Nanobody variants against human SPTBN5

The target was human spectrin beta chain, non-erythrocytic 5 (SPTBN5).

Target sequence: TPTMEGSLEFKQHLLPGGRQPSSSSWDSCRGNLQGSSLSLFLDERMAAEKVASIALLDLTGARCERLRGRHGRKHTFSLRLTSGAEILFAAPSEEQAESWWRALGSTAA

Starting nanobody, numbered sequentially like the target: EVQVVESGGGLVQPGGSLRLSCAASGFSLSTSGMSVGWYRQAPGNQHERVATIARGGYTNYPDSVKGRFTISRDNAKNTGYLQMNSLKSEDTAVYYCATSGDTTYRAMWASWGQGTQVTVSS

Folding the sequences together gives this model.
Amino acid sequence: TPTMEGSLEFKQHLLPGGRQPSSSSWDSCRGNLQGSSLSLFLDERMAAEKVASIALLDLTGARCERLRGRHGRKHTFSLRLTSGAEILFAAPSEEQAESWWRALGSTAA
Amino acid sequence: EVQVVESGGGLVQPGGSLRLSCAASGFSLSTSGMSVGWYRQAPGNQHERVATIARGGYTNYPDSVKGRFTISRDNAKNTGYLQMNSLKSEDTAVYYCATSGDTTYRAMWASWGQGTQVTVSS
């Protein structure tokens, strides 16, 4: 199973159960895809050491969809987890968004 | 299921201090503890992350509050805290707490409180 990592912006759009969060804004992270798990790190050093991620998301059964400029960003995709939680991501380029979308979709299948 | 209630907001003069609390319930305790995040929104501004503490205890702060704010948690009480020192008028905002609860692989945050107002004014 391929691995992938890179800079992303992210925003948790929905909580488990599909509930709306009280506060939501884009934040920067380093994403790391290993196996069926996506780790998000708020700190470059933690990403390099692969410790202390702020999220470790199980992609089994998840849906990953490309978005078109929603929520104030251009190169976006969404990840809907089986819990009902939804995380939005923005990549630095359309090419990278496509690469993430393909990798995440393949892993979620 | 996971519920969060913030408290500790209020009116304080510049240079003063406040301690916010974030009481979580609706899940079983974990020895690794819960992740806690504090966010804020001032009128006319976007929401801003001001502190996070990960399950393993690692903390992260943006430059705007680093050195002035300290996040902590008491895993026995399922409660997170934000100690805010050297407060400035720019810190005036509604402060929201988010918690992971006892989820590991389901989301970054499981629940949010409704907010507590912090006002820094002479």

All structures and binding outcomes here were predicted by computation, and none was measured.

1. The first mutant changed the binder's asparagine 60 to aspartate in CDR2, where Asn60 had rested against target Leu42. The modelled interaction became far weaker, and the starting design remained the current lead. No reliable pose emerged, so the new contacts could not be read. One possible reason was repulsion between the added negative charge and nearby target Asp43.

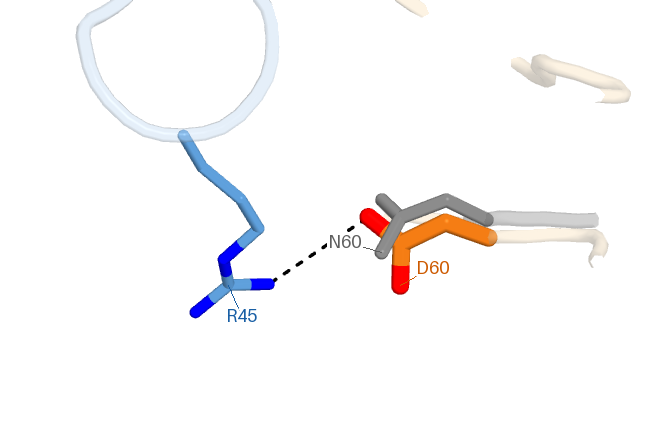
Binder asparagine 60 to aspartate, with the old binder overlaid on the new pose, the old side chain gray, the new one orange and target Arg45 blue. These views use one predicted model apiece and draw its polar contacts as dashes; the text counts only contacts that most of the models share.

2. In CDR3, the swap was tyrosine 105 to phenylalanine. Tyr105 had lain against target Leu56 and Asp58, with a hydrogen bond between its backbone and that of Asp58. The result was a much weaker modelled interaction, and the swap was dropped. The binder could not be placed with confidence, and the earlier contacts did not explain why removing one hydroxyl cost so much.

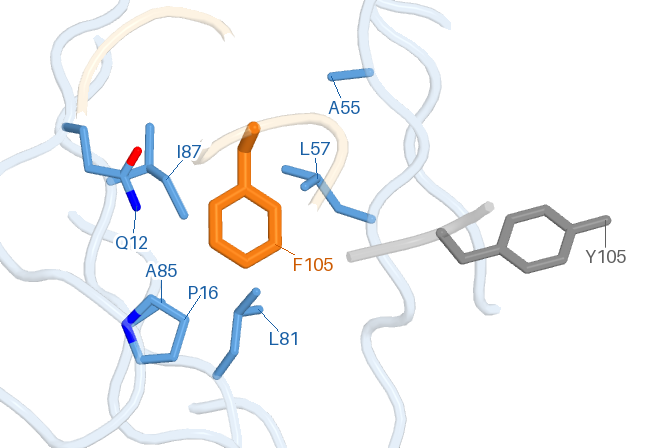
Binder tyrosine 105 to phenylalanine, with the old binder overlaid on the new pose and target residues including Gln12, Pro16, Leu57 and Ile87.

3. This mutant changed asparagine 60 to valine, at the binder position beside target Leu42. The modelled interaction weakened, leaving the current lead in place. Val60 touched target Leu42 and Met46, and binder His47 and Tyr58 found new contacts. However, Tyr58 lost target Met46, and binder Tyr105 lost both its packing on target Leu56 and its backbone bond to Asp58. Those losses may have outweighed the local hydrophobic gain.

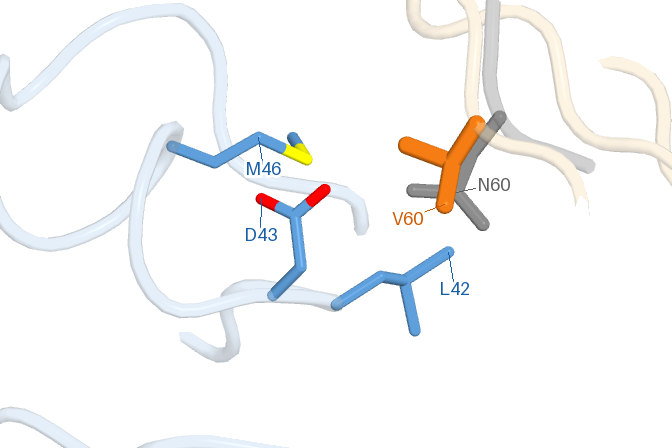
Binder asparagine 60 to valine, with target Leu42, Asp43 and Met46.

4. Swapping tyrosine 58 to histidine replaced a CDR2 ring that had contacted target Met46 and Ala52. The modelled interaction got far weaker, so Tyr58 stayed. There was no trustworthy pose to inspect, but a smaller, more polar ring plausibly suited those nonpolar neighbours poorly.

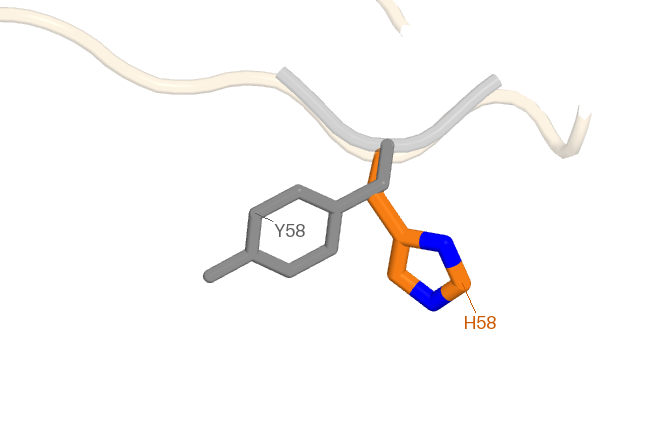
Binder tyrosine 58 to histidine, with the old binder overlaid on the new pose.

5. The next swap was arginine 106 to tryptophan in CDR3. Arg106 had leaned on target Ser83 and hydrogen-bonded to it through the binder's backbone. Compared with the current lead, the modelled interaction was much weaker, and the mutant was set aside. Its pose was too uncertain to assign contacts. The rigid double ring may have been too bulky to sit beside this target loop.

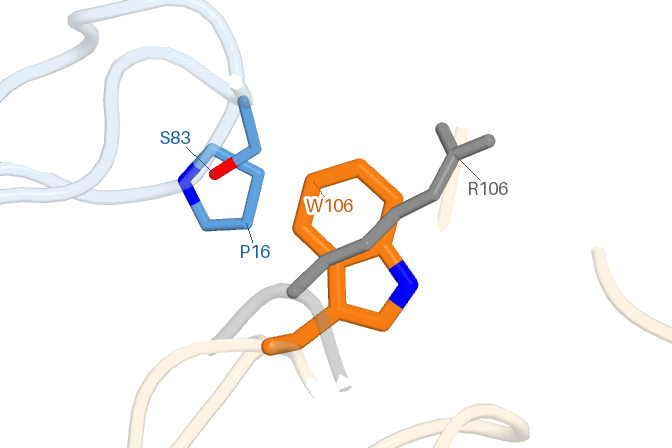
Binder arginine 106 to tryptophan, with target Pro16 and Ser83.

6. Further along CDR3, a mutant changed methionine 108 to isoleucine. Met108 had sat against Phe10, Ile54 and Ala55 on the target's strands. The modelled interaction got stronger, and this mutant became the current lead. Ile108 kept target Phe10 and Ala55, traded Ile54 for Leu40 and Ile87, and made a backbone hydrogen bond to target Gln12. A branched, less flexible side chain probably fitted this hydrophobic patch better and may have steadied the backbone for that bond.

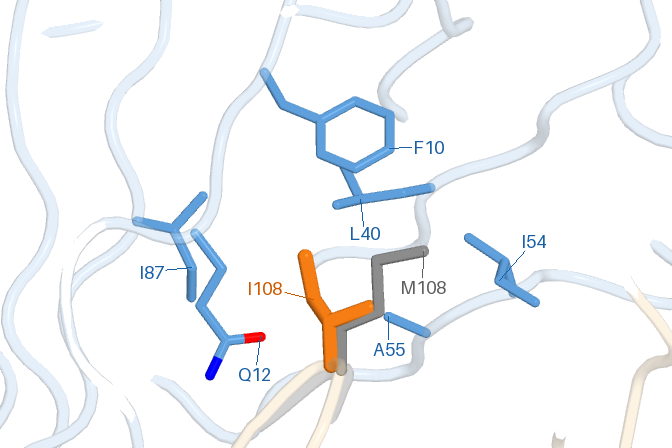
Binder methionine 108 to isoleucine, with target Phe10, Gln12, Leu40, Ile54, Ala55 and Ile87.

7. Two swaps came together: alanine 54 to valine in CDR2 and alanine 110 to aspartate in CDR3. Binder Ala54 had only grazed target Ala52 and Ser53, while the backbone of Ala110 had hydrogen-bonded to target Arg19. The pair strengthened the modelled interaction, and both joined the current lead. Val54 settled against target Ala52, whereas Asp110 merely brushed target Leu15, Pro16 and Arg19 in this model. Binder Arg106 also reached target Pro16, and Ile108 reached target Ile54. Fuller packing or a negative charge near Arg19 could have helped, but neither swap was tested alone.

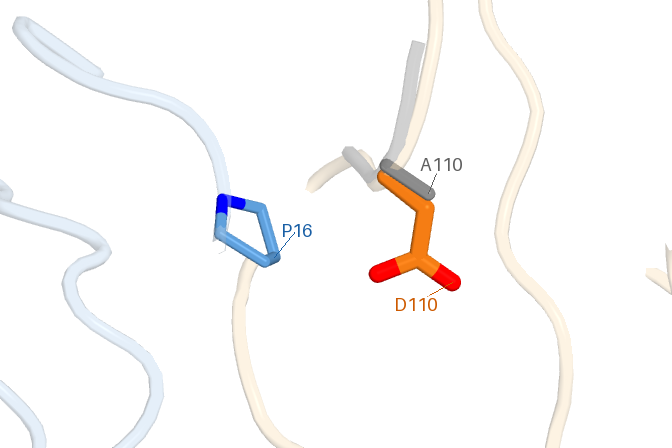
Binder alanine 110 to aspartate, with target Pro16.

8. This mutant combined arginine 106 to tyrosine with serine 111 to threonine, both in CDR3. Arg106 had touched target Pro16 and Ser83, and Ser111 had made slight contact with target Leu15 and Arg19. The modelled interaction was essentially unchanged, and neither swap was kept. Tyr106 preserved the packing and backbone bond with Ser83 but lost Pro16, while Thr111 only skimmed Arg19. Small gains in the binder's framework contacts may have offset losses, such as that between Ile108 and target Leu40.

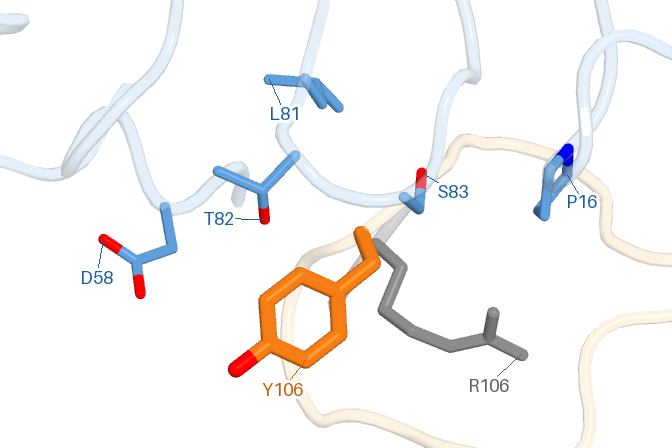
Binder arginine 106 to tyrosine, with target Pro16, Asp58, Leu81, Thr82 and Ser83.

9. The binder's valine 54 to serine swap was paired with serine 111 to phenylalanine. Val54 had rested on target Ala52, and Ser111 had lain at the edge of target Leu15 and Arg19. The modelled interaction held about level, so the current lead stood. Ser54 still touched Ala52, Phe111 lay against Arg19, and binder Tyr105 gained a hydrogen bond between its backbone and that of target Leu56. The swaps might each have been neutral, or their effects might have cancelled.

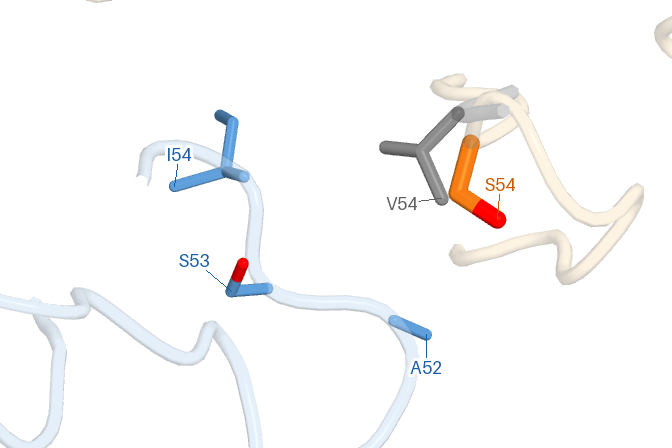
Binder valine 54 to serine, with target Ala52, Ser53 and Ile54.

10. Another mutant carried tyrosine 58 to isoleucine and arginine 106 to tyrosine. In the current lead, Tyr58 had contacted target Val51 and Ala52, and Arg106 had contacted target Pro16 and Ser83. Little changed in the strength of the modelled interaction, and the pair was not carried forward. Ile58 retained Ala52. Tyr106 kept the backbone bond to Ser83 and added packing and a hydrogen bond with target Asp58, while binder Ile108 lost target Leu40 and Ile54. Isoleucine perhaps supplied the nonpolar surface that histidine had lacked at position 58, though the other differences between those mutants blurred the comparison.

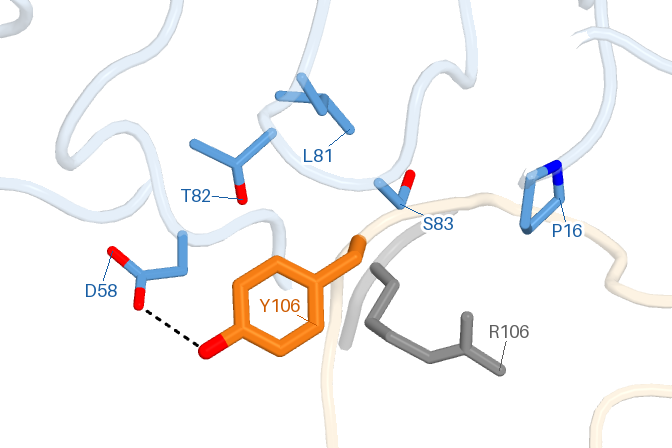
Binder arginine 106 to tyrosine, shown with target Pro16, Asp58 and Leu81 through Ser83.

11. Within CDR3, serine 100 to arginine accompanied serine 111 to tyrosine. Ser100 had made no consistent target contact, and Ser111 had lightly touched target Leu15 and Arg19. The modelled interaction grew stronger, making this mutant the current lead. Arg100 hydrogen-bonded to the backbone of target Ile54, and Tyr111 rested against Arg19. Binder Thr52 gained contact with target Ile54, while Ile108 exchanged target Leu40 and Ile54 for packing on Gln12. Binder Arg106 also came near the like-charged Arg19. Arginine's reach and tyrosine's broad face both offered plausible gains, but their shares could not be separated.

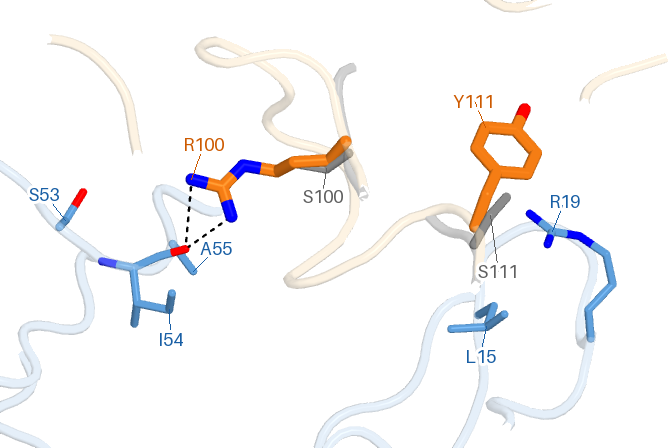
Binder serine 111 to tyrosine and serine 100 to arginine, with target Leu15, Arg19, Ser53, Ile54 and Ala55.

12. In CDR2, the swap was threonine 52 to isoleucine, where binder Thr52 had touched target Ile54. A slightly weaker modelled interaction followed, and threonine was retained. Ile52 met the same target residue, and binder Tyr58 gained a hydrogen bond to target Arg45, among other small additions. These contacts did not account for the dip.

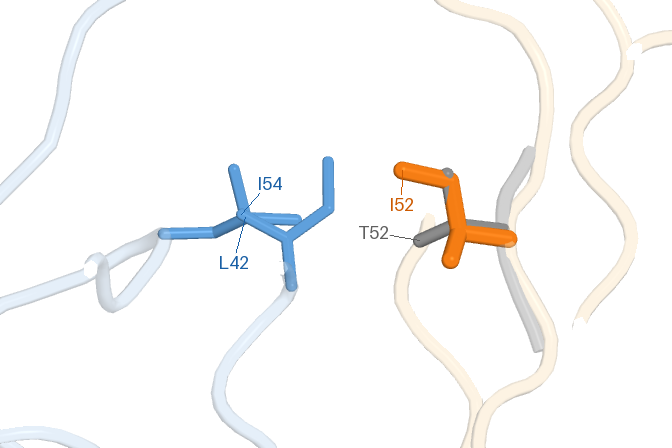
Binder threonine 52 to isoleucine, with target Leu42 and Ile54.

13. This mutant changed tryptophan 109 to valine in CDR3. Trp109 had pressed against target Ile54 and made a backbone hydrogen bond to target Gln12. The modelled interaction weakened sharply, and the current lead was kept. Val109 scarcely reached Gln12, and the binder shifted on the target. Some new contacts formed, but framework His47 lost target Ser23 and framework Arg49 lost target Leu42. The large indole had probably helped to fix the binder's orientation in a way that valine was too short to match.

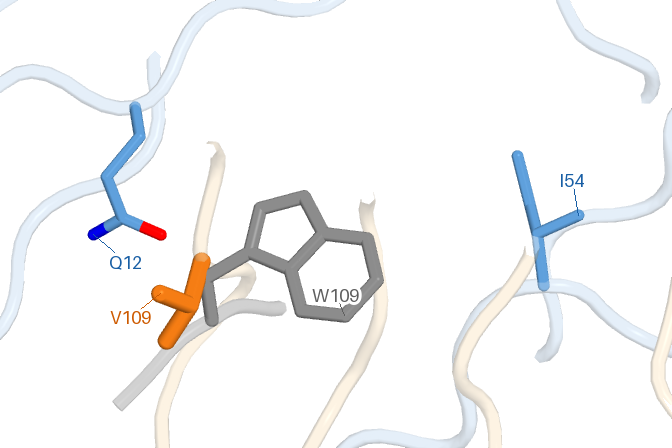
Binder tryptophan 109 to valine, with target Gln12 and Ile54.

14. The swap of tyrosine 105 to glutamate replaced a CDR3 residue that had touched target Leu56 and shared a backbone hydrogen bond with target Asp58. The modelled interaction stayed about as strong, and Tyr105 remained. Glu105 kept that bond and lay along target Leu56, Leu57 and Asp58. This suggested that backbone pairing mattered more than an aromatic ring here, although it left unexplained the effect of phenylalanine in the starting design.

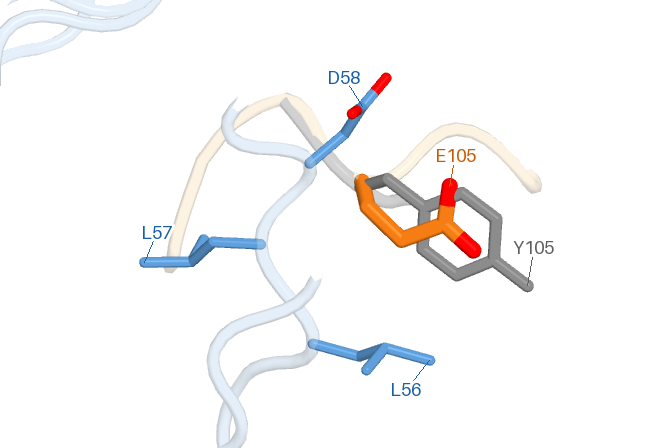
Binder tyrosine 105 to glutamate, with target Leu56, Leu57 and Asp58.

The best design overall was mutant 11, whose modelled interaction was far stronger than that of the start. It carried alanine 54 to valine, serine 100 to arginine, methionine 108 to isoleucine, alanine 110 to aspartate and serine 111 to tyrosine.

Final sequence: EVQVVESGGGLVQPGGSLRLSCAASGFSLSTSGMSVGWYRQAPGNQHERVATIVRGGYTNYPDSVKGRFTISRDNAKNTGYLQMNSLKSEDTAVYYCATRGDTTYRAIWDYWGQGTQVTVSS

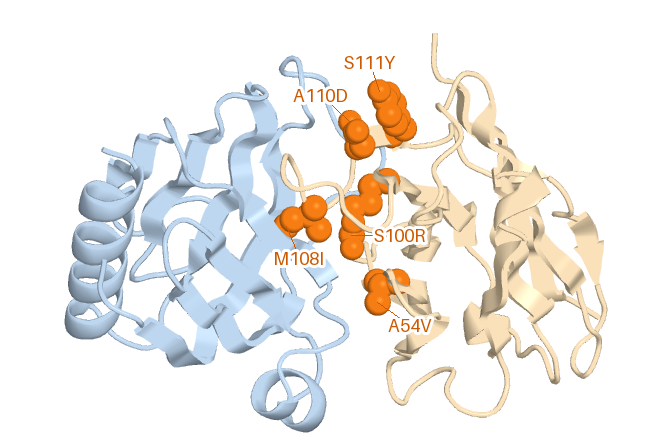
The whole final complex, with the target pale blue, the binder pale orange and side chains that differ from the start as orange spheres.

The predictions favored a binder that set hydrophobic CDR3 side chains against the target's strands: branched Ile108 on target Phe10, Ala55 and Ile87, and large Trp109 on target Ile54. Around these, they favored a long hydrogen-bond donor at binder position 100, an acid at 110 and an aromatic ring at 111. In the final model, Asp110 formed a salt bridge with target Arg19 and Tyr111 lay against it. These three choices, like Val54, were supported only as parts of pairs.

The binder's framework also carried the predicted interface. His47, Tyr96, Trp112 and Gly113 held the target loop around Ser22 and Ser23, and Arg49 formed a salt bridge with target Asp27. In CDR2, the predictions favored neutral, polar Asn60, tyrosine or possibly isoleucine at 58 and, narrowly, Thr52. Binder positions 105 and 106 accepted some changes where their backbone bonds to target Asp58 and Ser83 survived. The predictions argued against aspartate or valine at 60, histidine at 58, phenylalanine at 105, tryptophan at 106 and valine at 109.